Student: How can a small protein grip a site made of a β-strand, whose backbone wants hydrogen bonds, flanked by greasy helices and partly polar loops? The target is an SGNH family esterase domain-containing protein from Rhizobium etli, and the binder is a 63-residue minibinder.

Target sequence: MLAGGNEAVGAGEMIAAYQQLIARARLSGLKTMLCTLLPFEGTNPEFPKGGYYTSAKERIRQQVNHYIRNDADADATMDFDALMRDPARPTRLKPDYDCGDHIHPNDAGYRAMAEAIDLSFLD

Starting binder: MKKKKFLIIFNIGFIQIIIFIDGNKVTVYVDDDEEYTVDLSKKKKKIYFSSDDDKKKIVVSVD

In silico complex, binder last:
Amino acid sequence: MLAGGNEAVGAGEMIAAYQQLIARARLSGLKTMLCTLLPFEGTNPEFPKGGYYTSAKERIRQQVNHYIRNDADADATMDFDALMRDPARPTRLKPDYDCGDHIHPNDAGYRAMAEAIDLSFLD
Amino acid sequence: MKKKKFLIIFNIGFIQIIIFIDGNKVTVYVDDDEEYTVDLSKKKKKIYFSSDDDKKKIVVSVD
């Protein structure tokens, strides 16, 4: 999971990896901010097996975001999913924040994400 | 004189982005691959995100 693709990775494996990262960071004197996963419905529908976005990946995203919002032991969390999703179609990015491929934010989207991070956390 | 060390962890789809801040150094990782390091001692302390010209790569800058 941390090394790349998600072909054999489920929600439990992602959550365990976050837990290990947070624990290692804490032992090293690092604070952590963990952010919810952005929606990506519509991404590369020509990708094999019915497209890059699948209902299985959406279930993983939902399970991981539940963990991040409710259970993660990070020092802070940021709900980028809520910030960036289209409220009428919450499995998709807001059109105004989407570069056009349904997975990468445009400049406005990236600006919104950066501005939501409280820089006093850095002091 | 606290040294500020922390990680910001987020994803674009299932591509993980980690921004590691260690004192004056900011390192950006994309799916565990180090992309670049920025030295804050020569920059303002405000983080910005942007996309490069092809809109597929996050660029982290510090102001």

Tutor: The binder's first strand pairs with target Lys31, Met33 and Cys35, while its side chains reach toward the surrounding helices and loops. All structures and outcomes here are predictions, with no experimental affinity data behind them.

Student: Binder Tyr29 has no steady target contact, and Lys55 rests against target Cys99. Is predicted binding diminished in the Y29F/K55P mutant?

Tutor: No, it is enhanced, making this the current lead. Phe29 stays off the target and Pro55 still meets Cys99. Proline may stiffen its loop, but the contacts don't explain the gain.

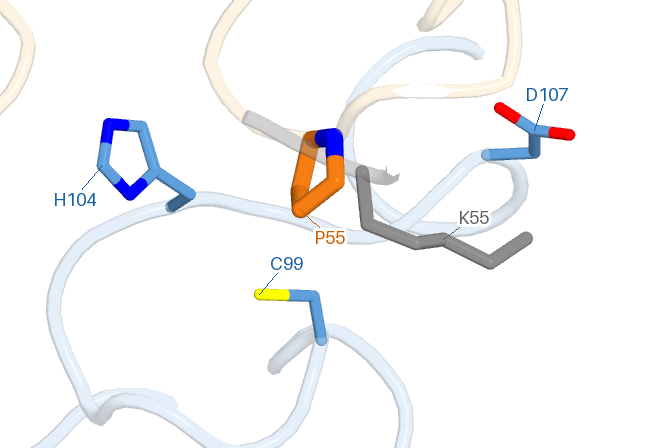
K55P near target Cys99, His104 and Asp107, with the old side chain gray, the new one orange and target residues blue. In every panel, a dashed line is a polar contact in that particular model; some don't hold up in repeat predictions, and the text doesn't count them.

Student: Binder Phe6 touches target Lys31, Phe121 and Leu122, Ile15 has no lasting contact, and Ile47 grazes target Ala114, Glu115 and Leu119. True or false: F6L/I15S/I47L would boost predicted affinity.

Tutor: True, it goes up, and all three swaps carry forward. Leu6 adds target Thr32, Ser15 stays clear, and Leu47 brushes only Ala114. Leucine may fit more neatly at position 6, though contacts shift elsewhere too and no swap is tested alone.

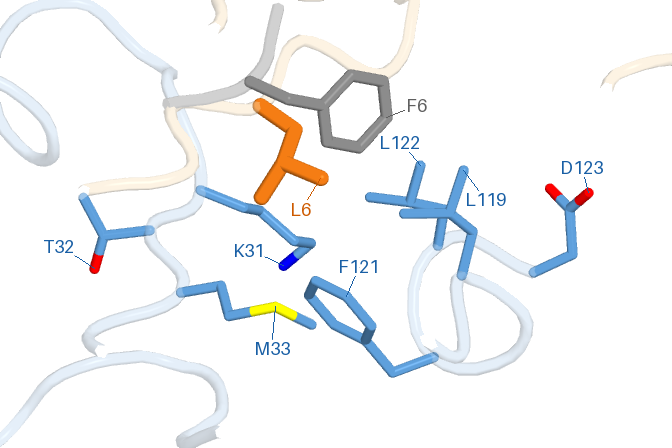
F6L among target Lys31, Thr32, Phe121 and Leu122.

Student: Binder Leu7 leans on target Leu30, and Ile58 on target Tyr110. Could L7V/I58T give a tighter modelled hold?

Tutor: No, a looser one. Val7 keeps the strand pairing but touches target Thr32 instead of Leu30, and Thr58 hardly reaches Tyr110. Both side chains shrink, probably covering less greasy surface.

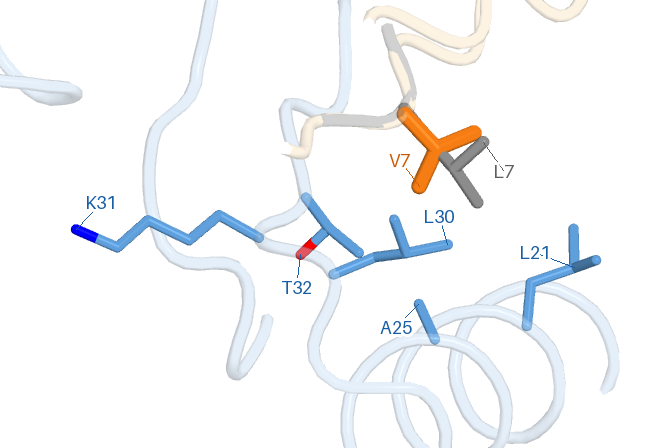
L7V beside target Leu30, Lys31 and Thr32.

Student: Binder Ile12 contacts target Pro105, Tyr110 and Met113, and Ile21 contacts target Leu119. How does I12L/I21V alter predicted recognition?

Tutor: It worsens. Leu12 loses Met113, and Val21 has no stable contact. Both remain hydrophobic, so shape and reach seem to matter.

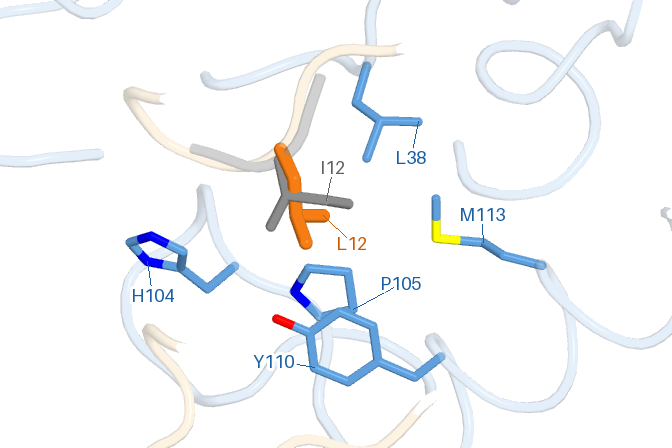
I12L near target Pro105, Tyr110 and Met113.

Student: Binder Leu6 lies against target Lys31, Thr32, Phe121 and Leu122, Ile8 against target Met33, and Lys56 against target His104. How does L6I/I8Q/K56L change predicted affinity?

Tutor: It probably lowers it sharply, and no reliable bound arrangement emerges. A polar glutamine against methionine is one suspect, but any of the three could contribute.

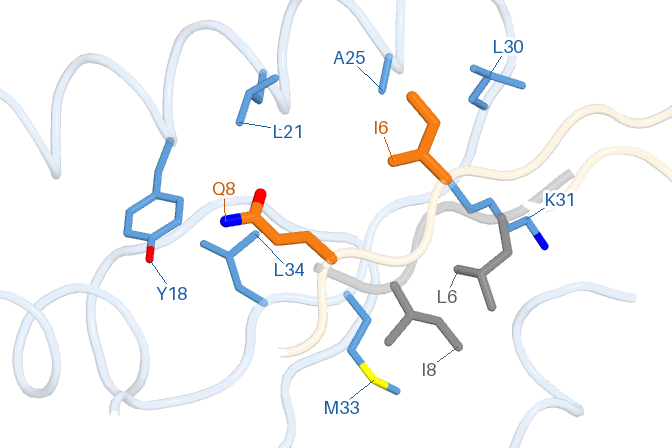
L6I and I8Q with target Leu30, Lys31, Met33 and Leu34.

Student: Binder Phe14 touches target Tyr52 and Ile103, and Lys56 touches target His104. Categorise F14Y/K56G by its predicted effect on affinity.

Tutor: Affinity-neutral, so the current lead stays. Tyr14 keeps both partners and adds His104, which Gly56 only skims. The retained ring may be enough, and the lysine seems to offer little, unless the two effects cancel.

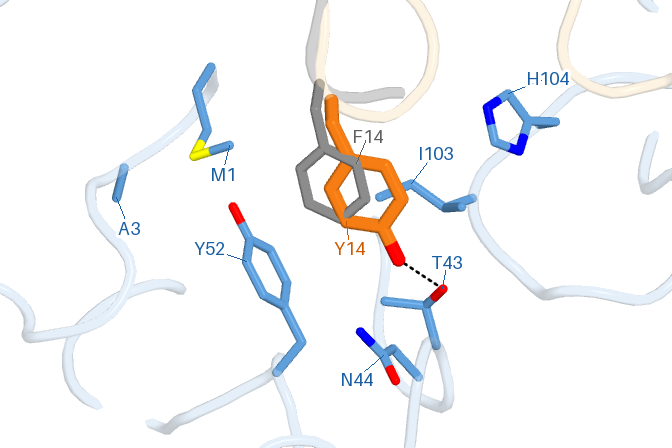
F14Y near target Tyr52, Ile103 and His104.

Student: Binder Ile9 meets target Leu21, Thr32 and Leu34, while Phe49 spans target Tyr110, Met113, Ala114 and Ile117. Is modelled binding diminished in I9W/F49L?

Tutor: Yes, greatly. Trp9 keeps its backbone bonds but trades Thr32 and Leu34 for target Tyr18, and Leu49 loses Met113 and Ile117. One is plausibly too bulky for its niche, the other too small to span the helix surface.

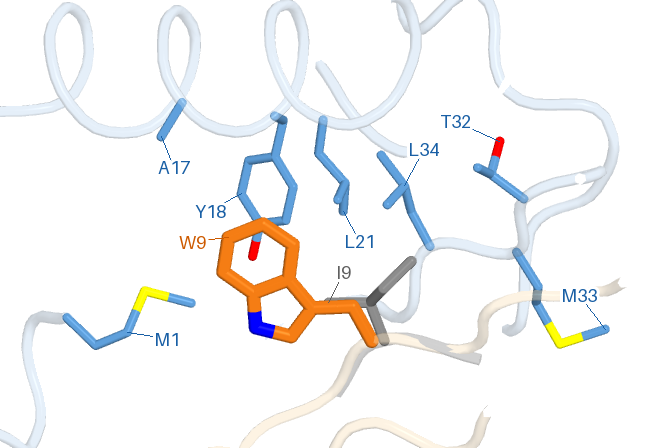
I9W among target Tyr18, Leu21, Thr32 and Leu34.

Student: Binder Tyr48 grazes target Ala114, Ser51 hydrogen-bonds to target Asp107 and touches Tyr110, and Lys56 rests on target His104. True or false: Y48H/S51Q/K56D would boost computed affinity.

Tutor: True, by a large margin, and this becomes the current lead. His48 remains peripheral. Gln51 keeps a backbone bond to Asp107 and lies against target Asn106, Asp107 and Tyr110. Asp56 hydrogen-bonds to His104, as does the backbone of binder Pro55. These residues seem to match the target's polar loop better.

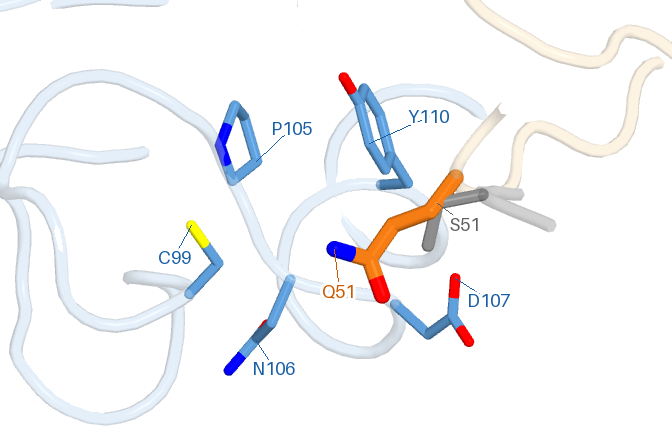
S51Q beside target Asn106, Asp107 and Tyr110.

Student: Binder Phe14 now contacts target Ala3, Gly4, Tyr52 and Ile103, Ile21 contacts target Leu119 and Leu122, and Val59 has no steady partner. Could F14P/I21L/V59N tighten the predicted hold?

Tutor: No, it is much looser. Pro14 touches only target Met1, Leu21 keeps both leucines, and Asn59 stays away. Losing the aromatic ring may be the cost, though Asn59 could also disturb the binder's own strand.

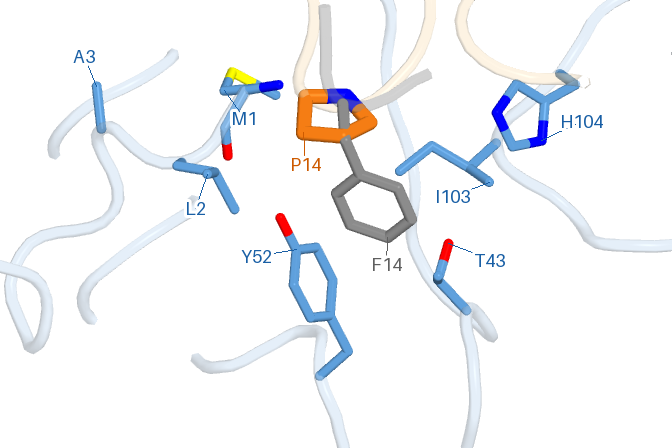
F14P near target Met1, Ala3, Tyr52 and Ile103.

Student: Take those first two swaps with one at binder Ile58, which sits on target Tyr110. How does F14P/I21L/I58V alter modelled recognition?

Tutor: It worsens greatly. Val58 keeps Tyr110 and Leu21 keeps only Leu119. Pro14 meets target Gly4 and the Met1 backbone, but again misses Tyr52 and Ile103. That points to the shared swaps, likeliest the proline, without separating them.

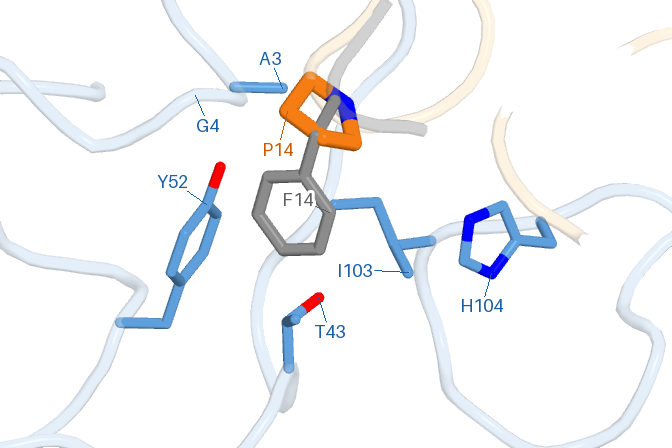
F14P with target Ala3, Gly4, Tyr52 and Ile103.

Student: Binder Leu6 touches target Phe121, Leu122 and the paired strand, Gln51 touches target Asn106, Asp107 and Tyr110, and Pro55 binds target His104. How does L6D/Q51R/P55L change predicted affinity?

Tutor: It probably lowers it steeply, with no trustworthy docking left to inspect. Burying aspartate's charge among hydrophobic residues would be costly, although the loop swaps may also hurt.

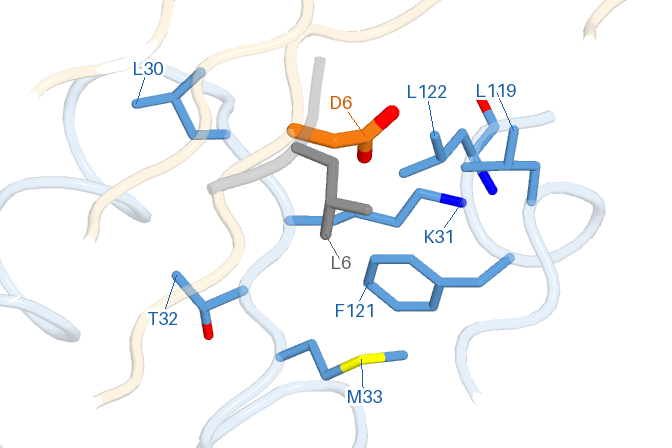
L6D among target Lys31, Thr32, Phe121 and Leu122.

Student: Binder Gln51 lies along target Asn106, Asp107 and Tyr110, and Asp56 hydrogen-bonds to target His104. Categorise the predicted effect of Q51S/D56K.

Tutor: Strongly affinity-reducing. Ser51 bonds to Asp107 but loses Asn106, and neither Lys56 nor binder Pro55 hydrogen-bonds to His104. Binder His48 is still present, so the earlier gain appears to need Gln51, Asp56 or both.

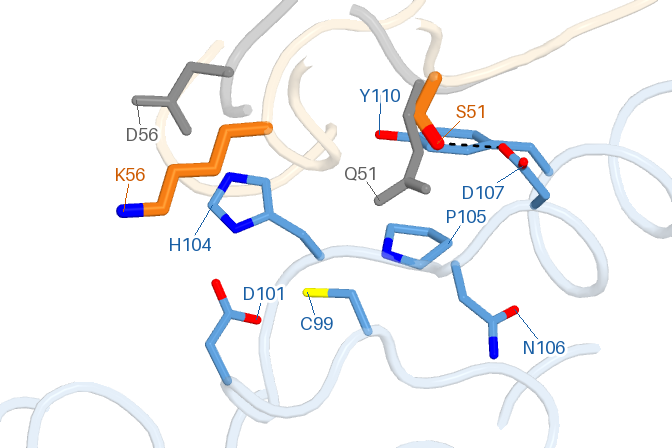
Q51S and D56K near target His104, Asn106, Asp107 and Tyr110.

Student: Binder Thr37 and Lys42 have no lasting target contact. Is predicted binding diminished in T37S/K42P?

Tutor: No, it is about the same, and the current lead stands. Neither new residue engages the target, which probably explains the tolerance.

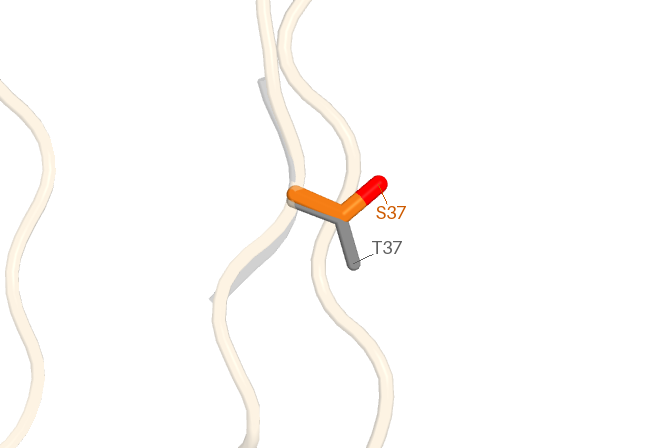
T37S, with no target residue close enough to draw.

Student: Binder Lys5 touches target Leu30 and pairs with the Lys31 backbone, while Phe10 nestles against target Cys35, Phe80 and Met113. True or false: K5Q/F10H would boost predicted affinity.

Tutor: False; it drops heavily, and the binder's placement becomes uncertain. Histidine's polar ring probably suits that oily pocket poorly, though Gln5 isn't cleared.

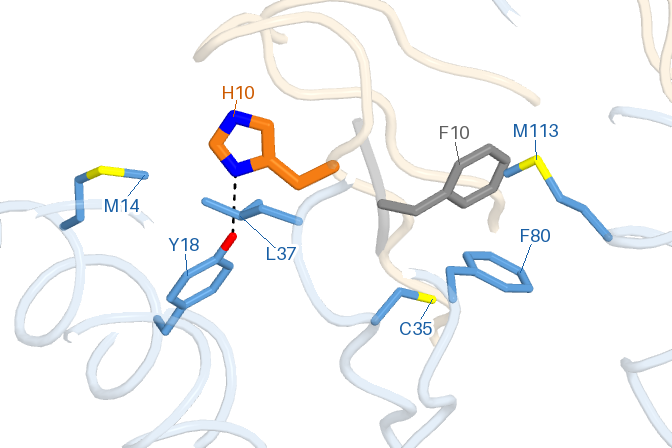
F10H beside target Cys35, Phe80 and Met113.

Student: Binder Leu6 contacts target Lys31, Thr32, Phe121 and Leu122, Ile18 brushes target Leu21, and Phe49 covers target Tyr110, Met113, Ala114 and Ile117. Could L6F/I18Q/F49V give a tighter computed hold?

Tutor: No, a far looser one. Phe6 loses Thr32, Gln18 still brushes Leu21, and Val49 keeps only Tyr110. Both mutants that shrink position 49 fare badly, suggesting its ring matters, but each carries other swaps.

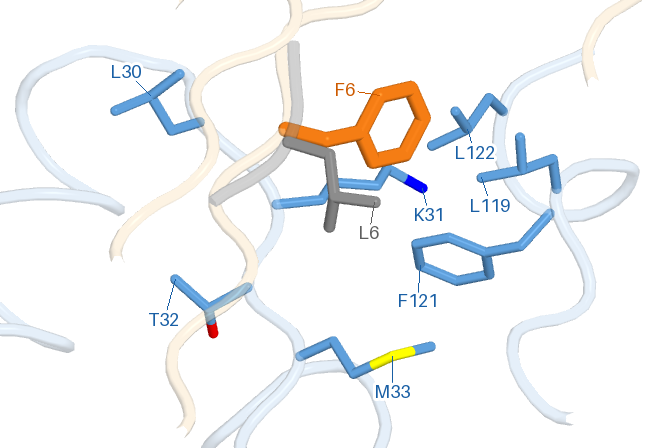
L6F among target Lys31, Thr32, Phe121 and Leu122.

Student: Binder Phe10 meets target Cys35, Phe80 and Met113, Asn11 meets target Leu37, and Gln51 meets target Asn106, Asp107 and Tyr110. How does F10L/N11Y/Q51H alter predicted recognition?

Tutor: It worsens markedly. Leu10 loses Met113, and Tyr11 adds target Leu2. His51 touches target Cys99 and hydrogen-bonds to Tyr110, but gives up Asn106 and Asp107. The new contacts apparently can't offset an underfilled pocket and a weaker loop fit.

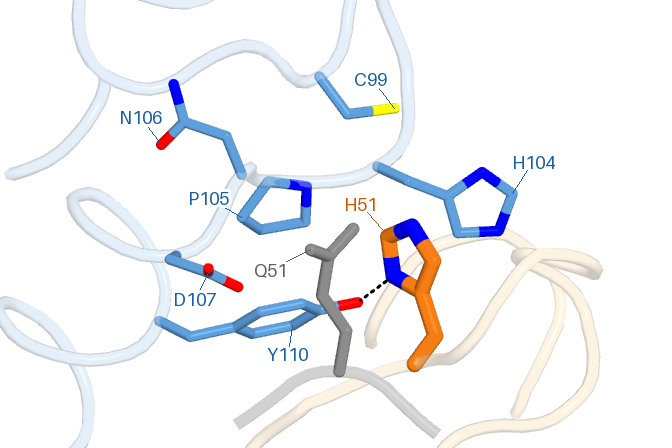
Q51H near target Cys99, Asn106, Asp107 and Tyr110.

Student: Binder Phe10 occupies that same pocket, and Pro55 both touches and hydrogen-bonds to target His104. How does F10Y/P55T change predicted affinity?

Tutor: It probably lowers it a great deal, leaving no dependable model of the complex. The pocket may have no room or partner for a hydroxyl, or the loop may miss proline's rigidity.

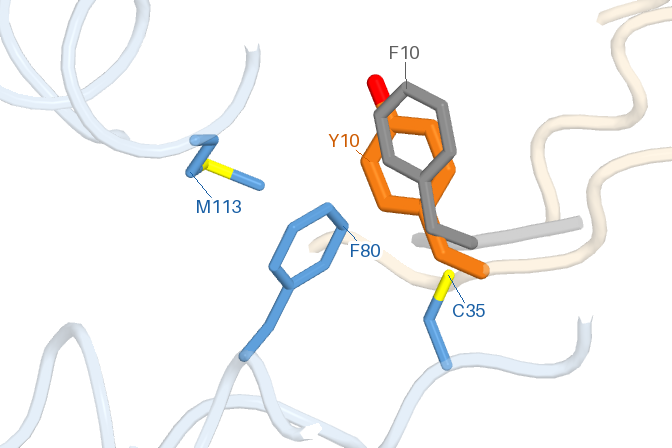
F10Y beside target Cys35, Phe80 and Met113.

Student: Binder Lys4 hydrogen-bonds to the target's Phe121 backbone, Asn11 touches target Leu37, and Ile12 touches target Pro105, Tyr110 and Met113. Categorise the predicted effect of K4R/N11E/I12A.

Tutor: Affinity-reducing. Arg4 rests on target Leu122 without that bond, Glu11 adds target Met1, and Ala12 keeps only Tyr110. A salt bridge appears between binder Lys45 and target Asp123, but seemingly cannot repay the lost packing.

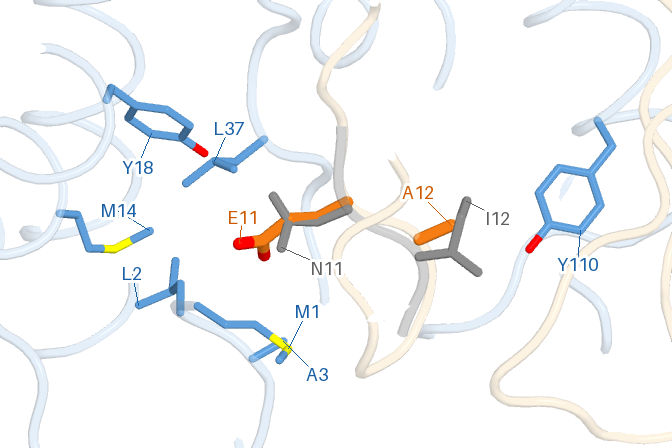
N11E and I12A near target Met1, Leu37 and Tyr110.

Student: Which design comes out best?

Tutor: The Y48H/S51Q/K56D mutant, which also inherits Y29F/K55P and F6L/I15S/I47L. It is predicted to bind far better than the start, with a confidently modelled interface.

Final binder: MKKKKLLIIFNIGFSQIIIFIDGNKVTVFVDDDEEYTVDLSKKKKKLHFSQDDDPDKIVVSVD

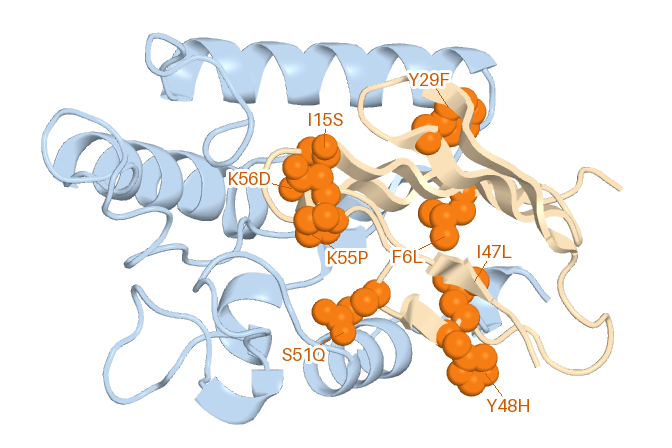
The final complex, with the target pale blue, the binder pale orange and side chains that differ from the start as orange spheres.

Student: So what does this target want from a binder?

Tutor: Since the swaps come in groups, each preference is an inference. The predictions favor a strand paired with target Lys31, Met33 and Cys35, carrying well-fitted hydrophobic side chains: binder Leu6, Leu7, Ile8, Ile9 and Ile12. They favor phenylalanine at binder position 10, against target Cys35, Phe80 and Met113, and at 49, across the helix bearing Tyr110. Binder position 14 seems to need an aromatic ring for target Tyr52 and Ile103, while isoleucines at 21 and 58 cover target Leu119 and Tyr110.

Along the target's stretch from His104 to Asp107, they favor binder Gln51, Pro55 and Asp56, which supply hydrogen bonds and close packing. They disfavor polar or charged groups at binder positions 6, 8 and 10, extra bulk at 9, proline at 14, and smaller side chains at 12 and 49.